Interviewer: How does a nanobody hold on to a surface where greasy helical side chains lie beside charged groups and exposed backbone? That is the problem posed by this anti-sigma factor antagonist from Nonomuraea.

The target is: MAMLETVPAGRAGPSAPTIVHLSGEIDILTSKALRIQLLDALRSCTNTLIIDLSQVSFCDASGLTILIGIQNRARAMGIVLALTEPRPYMSRLLHITGLNRSFAMAT

The starting nanobody is: QVQLVESGGGLVQPGGSLRLSCAASRSLSGVIVAGWYRQAPGKERESVASHYGDGFTRYADSVKGRFTISRDNAKNTVYLQMNSLKPEDTAVYYCTTLNSGDTDLSWGQGTQVTVSS

In silico complex, binder last:
């Protein structure tokens, strides 16, 4: 089961980052809804979108397309996309695909 | 653009085995993940197995220990070895690939696997 929670934390004006919290499994069943929600977050974002991966337990190839697509869209909009707190599985996935070099990481 | 053609599906009895093949039209060397999905009648498409560039693999819990994904870069082919087949494995199986930079999966047209006593 996968859930996306878009809870704005740290929004305190135009320059504050927008933070979205993902949870569960990111797969073909959840990817379409997730893509729409992340695009909506980008549209309301000023400078930086941070994706919190701390509660993400699984990501298949369909899920990777979401991250790549959002990164491409953010870049086109001049918005910095950053990932934070990937679990070991997700960290390994980013490394073996080479995507760890494509995303900024927030601490 | 990669074109993918699956083969090796068919009718098999429970407990039997099948090996699916997915021939790619271009080199797999740029593929960051290759995978198999399946769709049973009346159900949504689901991930079955994934194979990453470094050899790491991932399986759905329902097939773990019975199915093995592999790829042969020299032949530009991805395989799914399916052992101990059950009626619930009946589905159309789709091969997929994702290249770095792509925002959508490349999909084959699918091959039917039917497991029936």
């Amino acid at each position: 089961m996968a859930m996306l929670e878009t809870v704005p934390a740290g929004r305190a004006g135009p320059s504050a980052p927008t933070i979205v919290h993902l949870s569960g499994e990111i797969d073909i069943l959840t990817s379409k809804a997730l893509r729409i929600q992340l695009l909506d977050a980008l549209r309301s974002c000023t400078n930086t979108l941070i994706i919190d991966l701390s509660q993400v337990s699984f990501c298949d190839a369909s899920g990777l397309t979401i991250l790549i697509g959002i990164q491409n869209r953010a870049r086109a909009m001049g918005i910095v996309l950053a990932l934070t707190e990937p679990r070991p599985y997700m960290s390994r996935l980013l490394h073996i695909t080479g995507l760890n070099r494509s995303f900024a990481m927030a601490t | 653009q990669v074109q993918l053609v699956e083969s090796g599906g068919g009718l098999v009895q429970p407990g039997g085995s099948l090996r699916l093949s997915c021939a790619a039209s271009r080199s797999l060397s740029g593929v960051i993940v290759a995978g198999w999905y399946r769709q049973a009648p009346g159900k949504e498409r689901e991930s079955v197995a994934s194979h990453y560039g470094d050899g790491f693999t991932r399986y759905a819990d329902s097939v773990k220990g019975r199915f093995t994904i592999s790829r042969d870069n020299a032949k530009n082919t991805v395989y799914l070895q399916m052992n101990s087949l059950k009626p619930e494995d009946t589905a159309v199986y789709y091969c997929t690939t994702l290249n770095s930079g792509d925002t959508d999966l490349s999909w084959g047209q699918g091959t039917q696997v039917t497991v029936s006593s």

Designer: It has to cover the hydrophobic patches without stranding the polar groups, and here both its CDR loops and its framework take part. Every structure and binding verdict is a prediction from a modelled interface, with nothing measured. Numbering is sequential along each chain, not an antibody scheme, and each variant is built on the best design so far, the baseline.

Interviewer: Binder Asp102, in CDR3, grazes target Ile68. Which binds more strongly, p.Asp102Tyr or the baseline?

Designer: The baseline is predicted to. The tyrosine finds no steady partner, and the contacts say little about why it does worse.

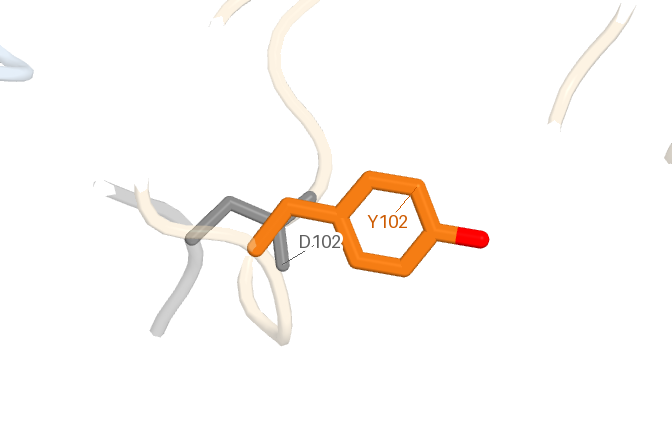
The p.Asp102Tyr site, with no target residue near enough to draw; close-ups show old side chains gray, new ones orange and target residues blue. The close-ups each come from a single predicted structure, whose polar contacts are dashed; the text follows the consensus of the predictions, so the two can differ.

Interviewer: Binder Ile32 meets target Thr97, Tyr52 covers target Leu93, Ile96 and Thr97, and Gly101 skims target Ile68 and Asn72. Is binding preserved with p.Ile32Val, p.Tyr52Met and p.Gly101Arg?

Designer: No, predicted binding falls sharply. No reliable pose emerges, so no single change can be blamed.

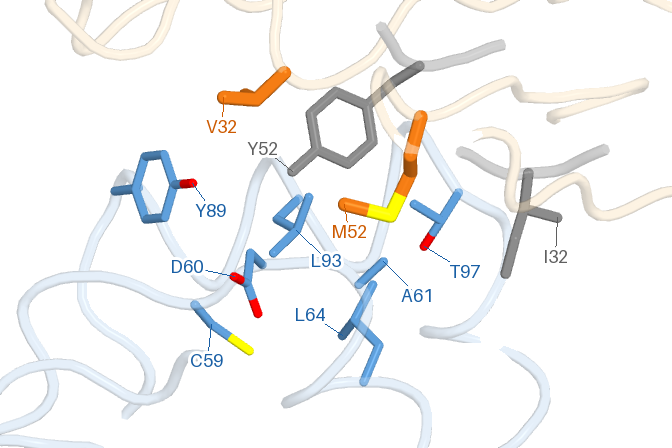
Changes p.Tyr52Met and p.Ile32Val near target Cys59, Leu93 and Thr97.

Interviewer: In CDR3, Thr103 rests against target Ile68 and Gly69. Is p.Thr103Phe likely to make the binder stickier?

Designer: No, likely far less sticky, and its placement becomes uncertain. A phenyl ring may be too bulky so close to the target helix.

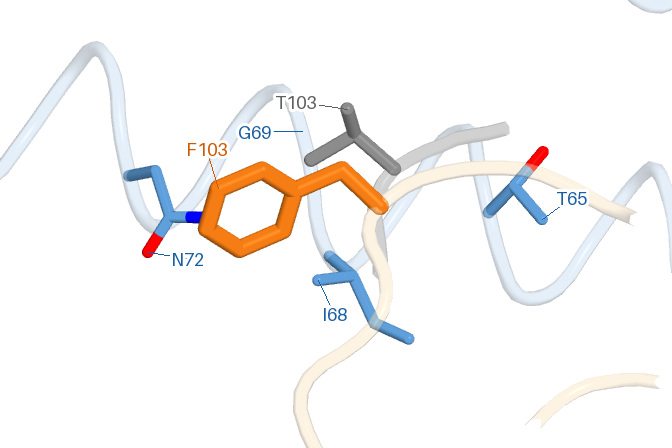
Change p.Thr103Phe beside target Thr65, Ile68, Gly69 and Asn72.

Interviewer: In CDR2, Phe56 lies against target Tyr89, Arg92 and Ile96. Would p.Phe56Met hurt the grip, combined with p.Ile32Met by target Thr97 and p.Thr103Asp by target Ile68 and Gly69?

Designer: No, predicted binding holds steady, and the baseline stays. Both methionines keep the old contacts, with binder Met56 adding target Leu93 and Met32 adding target Leu99, while Asp103 retains only target Ile68. Flexible hydrophobic chains seem to be passable substitutes in this combination.

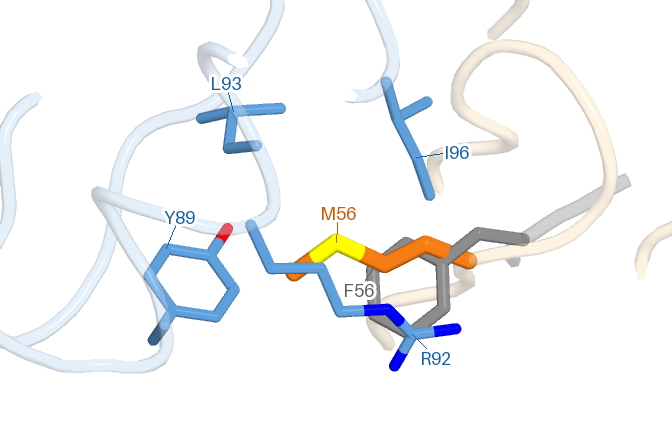
Change p.Phe56Met among target Tyr89, Arg92, Leu93 and Ile96.

Interviewer: Leu105 of CDR3 sits on target Ala61, Ser62 and Thr65. How does p.Leu105Asn alter recognition?

Designer: Predicted recognition worsens greatly, with no dependable pose. Asparagine is similar in size but polar, which suggests that this spot needs a hydrophobic cover.

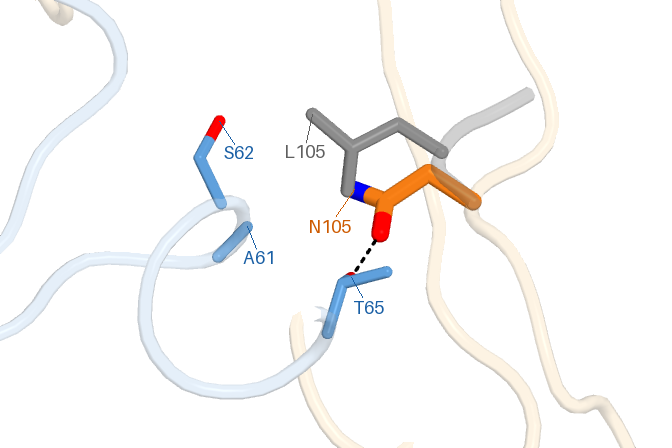
Change p.Leu105Asn facing target Ala61, Ser62 and Thr65.

Interviewer: Gly55 of CDR2 has no steady partner, and binder Thr103 touches target Ile68 and Gly69. Rank p.Gly55Asp plus p.Thr103Ser against the baseline.

Designer: The variant is predicted stronger, so both changes carry forward. Binder Ser103 keeps target Ile68, and Asp55 brushes target Arg92 and Ile96. Binder Tyr52 leaves target Ile96 for Leu64 and a hydrogen bond to the Cys59 backbone. An acid near arginine may help, but neither change is isolated.

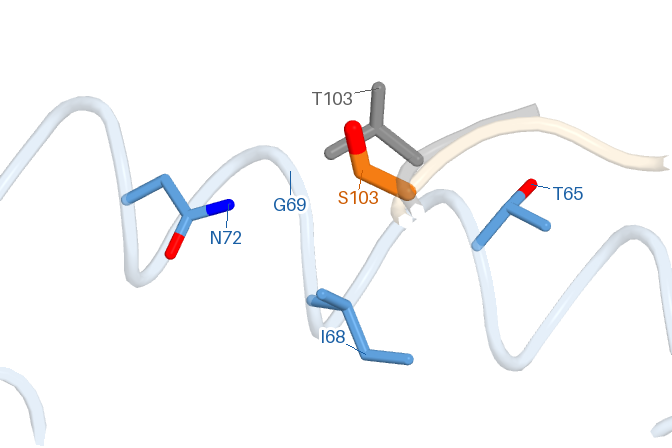
Change p.Thr103Ser beside target Thr65, Ile68, Gly69 and Asn72.

Interviewer: Val33 of CDR1 touches target Ala61, and binder Phe56 now spans target Tyr89, Arg92, Leu93 and Ile96. Does binding survive p.Val33Leu with p.Phe56Tyr?

Designer: It is greatly reduced in the prediction. The leucine keeps its contact, but the tyrosine loses target Tyr89 and Leu93, and framework Tyr37 loses its hydrogen bond to the target's Ser62 backbone. Added bulk at either position may unseat the binder.

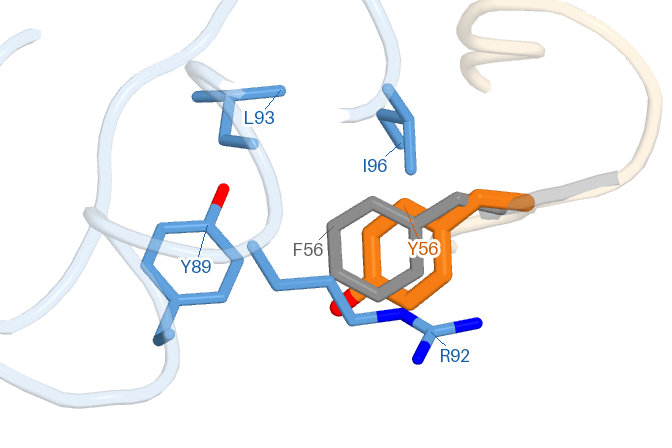
Change p.Phe56Tyr among target Tyr89, Arg92, Leu93 and Ile96.

Interviewer: Asp54 of CDR2 now only grazes target Ile96. Should p.Asp54Ser make the binder stickier?

Designer: No, binding is likely unchanged, and the aspartate stays. Serine makes the same glancing contact, so this charge seems dispensable here.

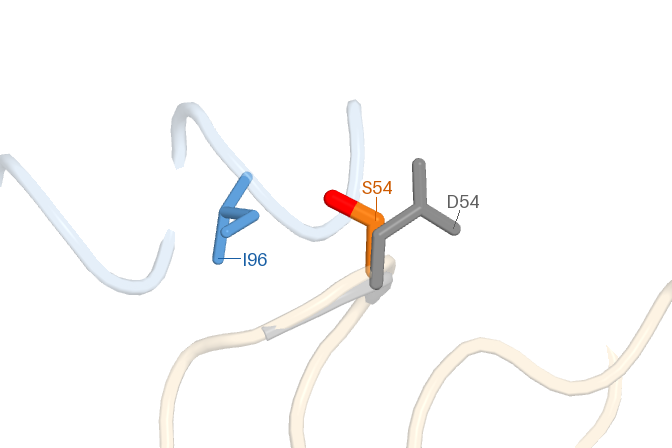
Change p.Asp54Ser near target Ile96.

Interviewer: Binder Tyr52 bonds to the target's Cys59 backbone and contacts its Leu64, Leu93 and Thr97. Binder Gly53 skims target Ile96, and Asn99 of CDR3 has no steady partner. Would p.Tyr52Phe, p.Gly53Ser and p.Asn99Tyr hurt the grip?

Designer: No, they are predicted to improve it, and all join the baseline. The phenylalanine keeps only target Leu93, the serine still skims, and the new tyrosine stays unengaged. Elsewhere, binder Asp55 gains a backbone hydrogen bond with target Arg92, and binder Arg58 a salt bridge with target Glu25. CDR2 may settle better, though the credit belongs to the set.

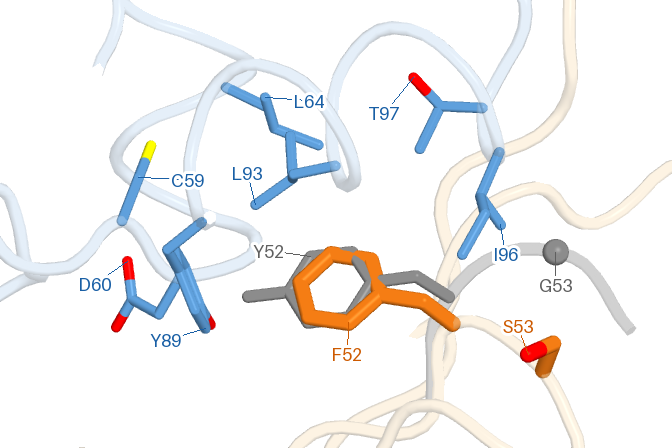
Changes p.Tyr52Phe and p.Gly53Ser near target Cys59, Leu64, Leu93 and Ile96.

Interviewer: Given binder Asp55's backbone bond with target Arg92, how does p.Asp55Trp alter recognition?

Designer: Modelled recognition is much worse. Tryptophan leans on target Arg92 and Ile96, while binder Phe56 loses both, along with target Leu93. The large ring apparently displaces its neighbour.

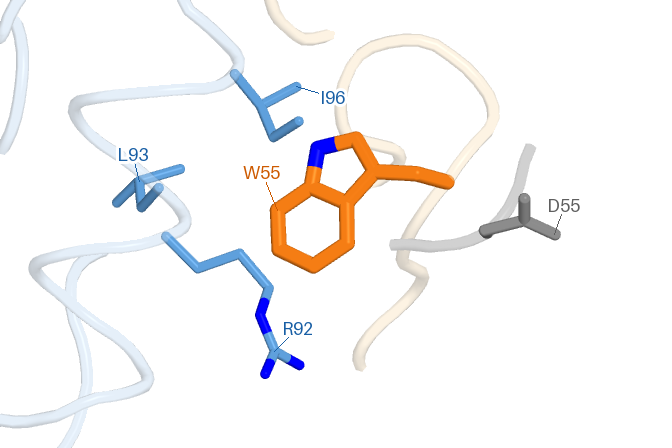
Change p.Asp55Trp beside target Arg92, Leu93 and Ile96.

Interviewer: Arg58 of CDR2 pairs with target Glu25 and lies against target Phe58. How does p.Arg58Glu rank against the baseline?

Designer: The baseline is predicted far stronger. The variant adopts a different pose, its glutamate touching target Gly98 and forming a salt bridge with target Arg101. Repulsion from target Glu25 may disfavor the original arrangement.

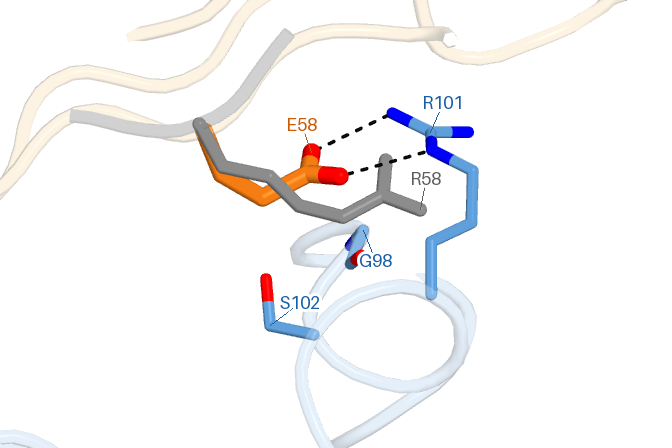
Change p.Arg58Glu near target Gly98, Arg101 and Ser102, with the old binder laid onto the new pose.

Interviewer: In CDR1, Ile32 contacts target Thr97 and Leu99, and Val33 contacts target Ala61. Is binding preserved with p.Ile32Leu and p.Val33Ile?

Designer: No, it is predicted to drop. Binder Ile33 adds target Leu64, but Leu32 loses target Leu99, and binder Arg58's salt bridge disappears. Shape seems to matter even among similar hydrophobic residues.

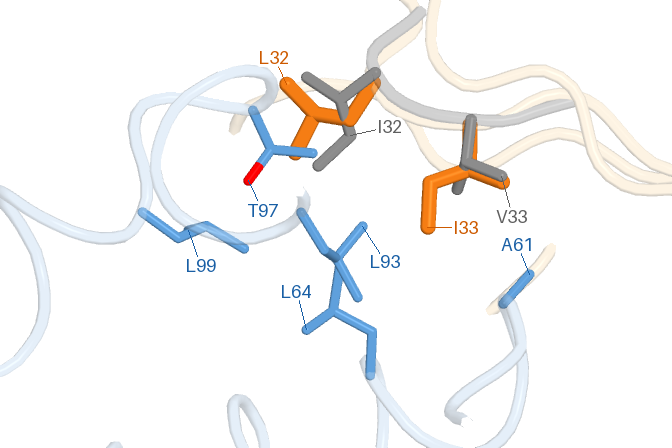
Changes p.Val33Ile and p.Ile32Leu near target Ala61, Leu64, Thr97 and Leu99.

Interviewer: Back at binder Arg58, against target Glu25 and Phe58, is p.Arg58Tyr likely to be stickier?

Designer: No, likely less sticky. Tyrosine keeps the contact with target Phe58 but cannot form the salt bridge. Arginine's charge or flexible reach may be what is missed.

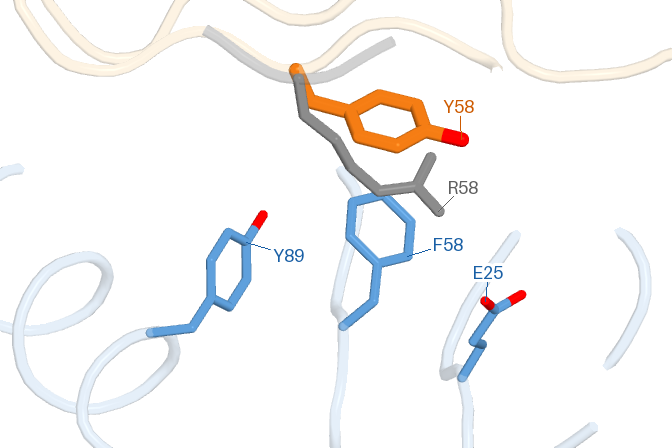
Change p.Arg58Tyr beside target Glu25, Phe58 and Tyr89.

Interviewer: Binder Leu98 rests on target Thr65, while Ser53 grazes target Ile96 and Asp102 grazes target Ile68. Would p.Ser53Tyr, p.Leu98Arg and p.Asp102Thr hurt the grip?

Designer: Yes, they are expected to weaken it severely, and no trustworthy pose remains. Burying a charge in place of leucine or crowding CDR2 could be responsible, but these effects cannot be separated.

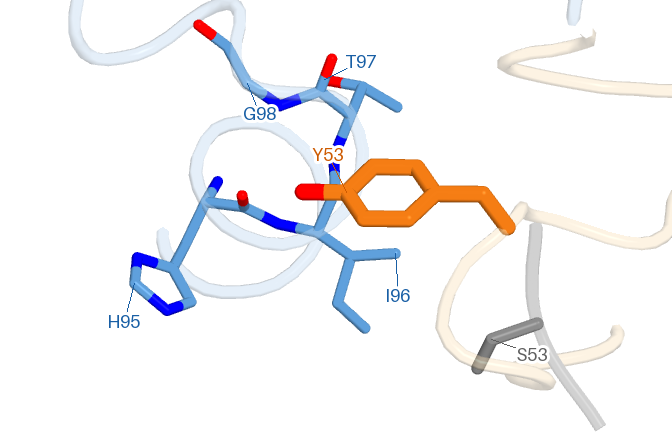
Change p.Ser53Tyr near target His95, Ile96 and Thr97, with the variant laid onto the earlier design's pose.

Interviewer: Binder Asp55 bonds with target Arg92, Phe56 covers the patch around target Leu93, and Arg58 meets target Glu25 and Phe58. What do p.Asp55Asn, p.Phe56Tyr and p.Arg58Lys do to recognition?

Designer: They worsen it greatly in the prediction. The asparagine has no steady contact, the tyrosine misses target Leu93, and the lysine touches target Phe58 and Tyr89 without a salt bridge. New CDR2 contacts with target Ile96 evidently do not compensate. Tyrosine at binder position 56 again accompanies a large loss, so its hydroxyl is suspect, though not isolated.

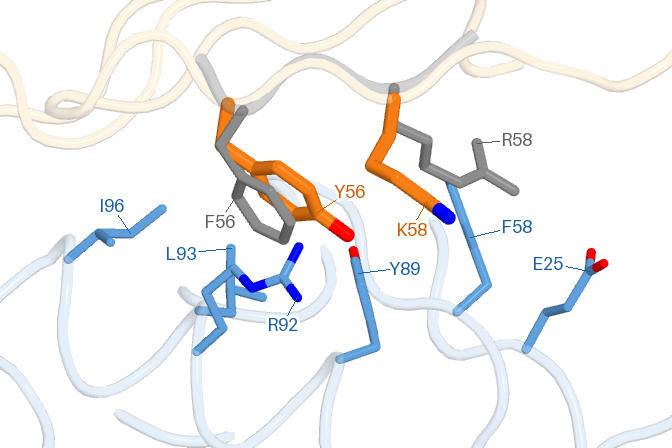
Changes p.Phe56Tyr and p.Arg58Lys among target Glu25, Phe58, Tyr89, Arg92 and Leu93.

Interviewer: Ser50 of CDR2 lightly touches target Asp60 and Ala61. Which is stronger, p.Ser50Val or the baseline?

Designer: Neither; they are predicted equivalent, so serine stays. Valine reaches target Phe58, while binder Arg58 trades its salt bridge for contact with target Tyr89. The gains and loss may cancel.

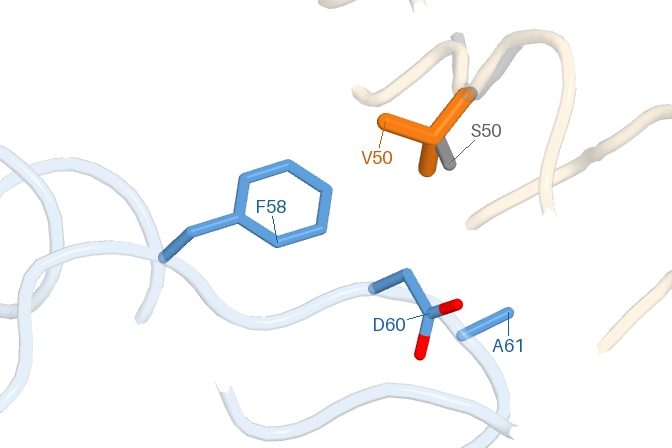
Change p.Ser50Val near target Phe58, Asp60 and Ala61.

Interviewer: Binder Phe56 covers target Tyr89, Arg92, Leu93 and Ile96, and binder Leu105 covers target Ala61, Ser62 and Thr65. Is binding preserved with p.Phe56Gly and p.Leu105Pro?

Designer: No, predicted binding is far weaker, with no settled pose. Glycine removes the ring and proline constrains the backbone, so both hydrophobic contacts plausibly suffer.

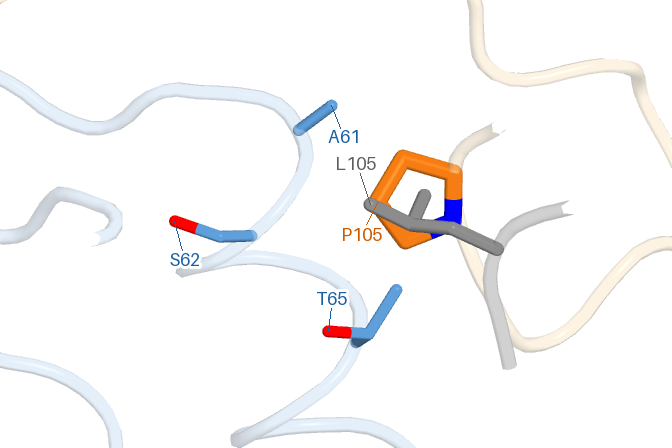
Change p.Leu105Pro facing target Ala61, Ser62 and Thr65.

Interviewer: With binder Ser50 just reaching target Asp60 and Ala61, is p.Ser50Asn likely to make the binder stickier?

Designer: Yes, likely stickier, and it is kept. Asparagine lies against target Asp60 and hydrogen-bonds to the target's Ala61 backbone, while framework Tyr37 also settles against that aspartate. Binder Arg58 makes the same trade as in the valine variant, which points to the amide's polar fit as the advantage.

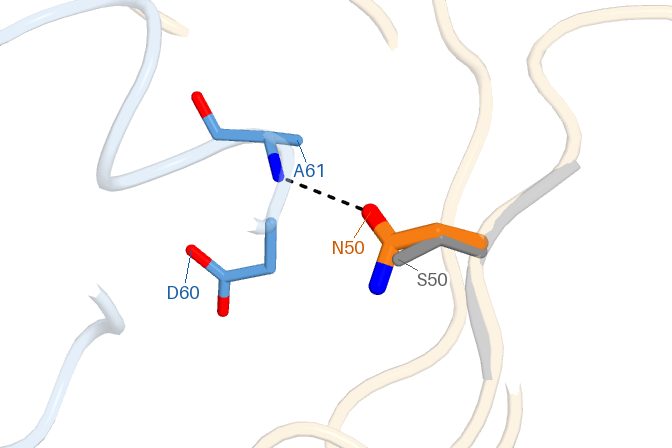
Change p.Ser50Asn beside target Asp60 and Ala61.

Interviewer: Which design comes out best overall?

Designer: That one, carrying p.Ser50Asn, p.Tyr52Phe, p.Gly53Ser, p.Gly55Asp, p.Asn99Tyr and p.Thr103Ser. It is predicted to bind far better than the start, with a confidently modelled interface.

Its sequence is: QVQLVESGGGLVQPGGSLRLSCAASRSLSGVIVAGWYRQAPGKERESVANHFSDDFTRYADSVKGRFTISRDNAKNTVYLQMNSLKPEDTAVYYCTTLYSGDSDLSWGQGTQVTVSS

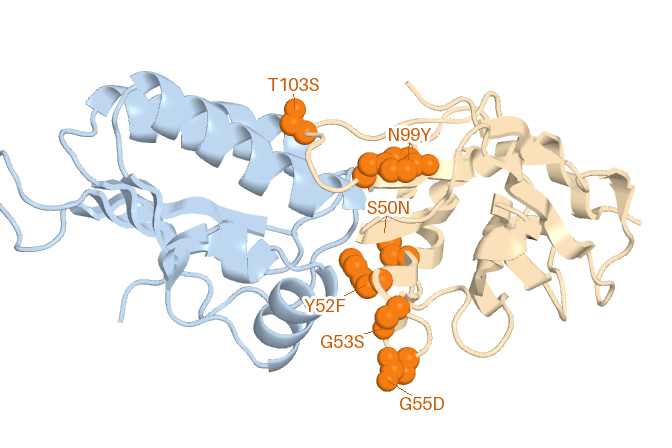
The whole final complex, with the target pale blue, the binder pale orange and side chains that differ from the start as orange spheres.

Interviewer: What does this target want from a binder?

Designer: The predictions favor well-fitted hydrophobic side chains over its helices. Binder Phe52 and Phe56 cover the patch around target Leu93, Ile32 meets target Thr97 and Leu99, and binder Val33, Leu98 and Leu105 cover the stretch from target Ala61 to Thr65. Framework Tyr37, Arg45 and Trp107 rest on target Ile28, although no variant tests them.

They also favor specific polar partners: binder Asn50 and Tyr37 around target Asp60 and the neighbouring backbone, and binder Asp55 beside target Arg92. Arginine is preferred at binder position 58, against target Phe58 and Tyr89, even though the best design lacks its salt bridge.

They disfavor large rings at binder positions 55 and 103, a polar replacement for Leu105 and an acid at 58. Less certainly, because those changes come in combinations, they argue against tyrosine or glycine at 56, a charge at 98 and a larger side chain at 33.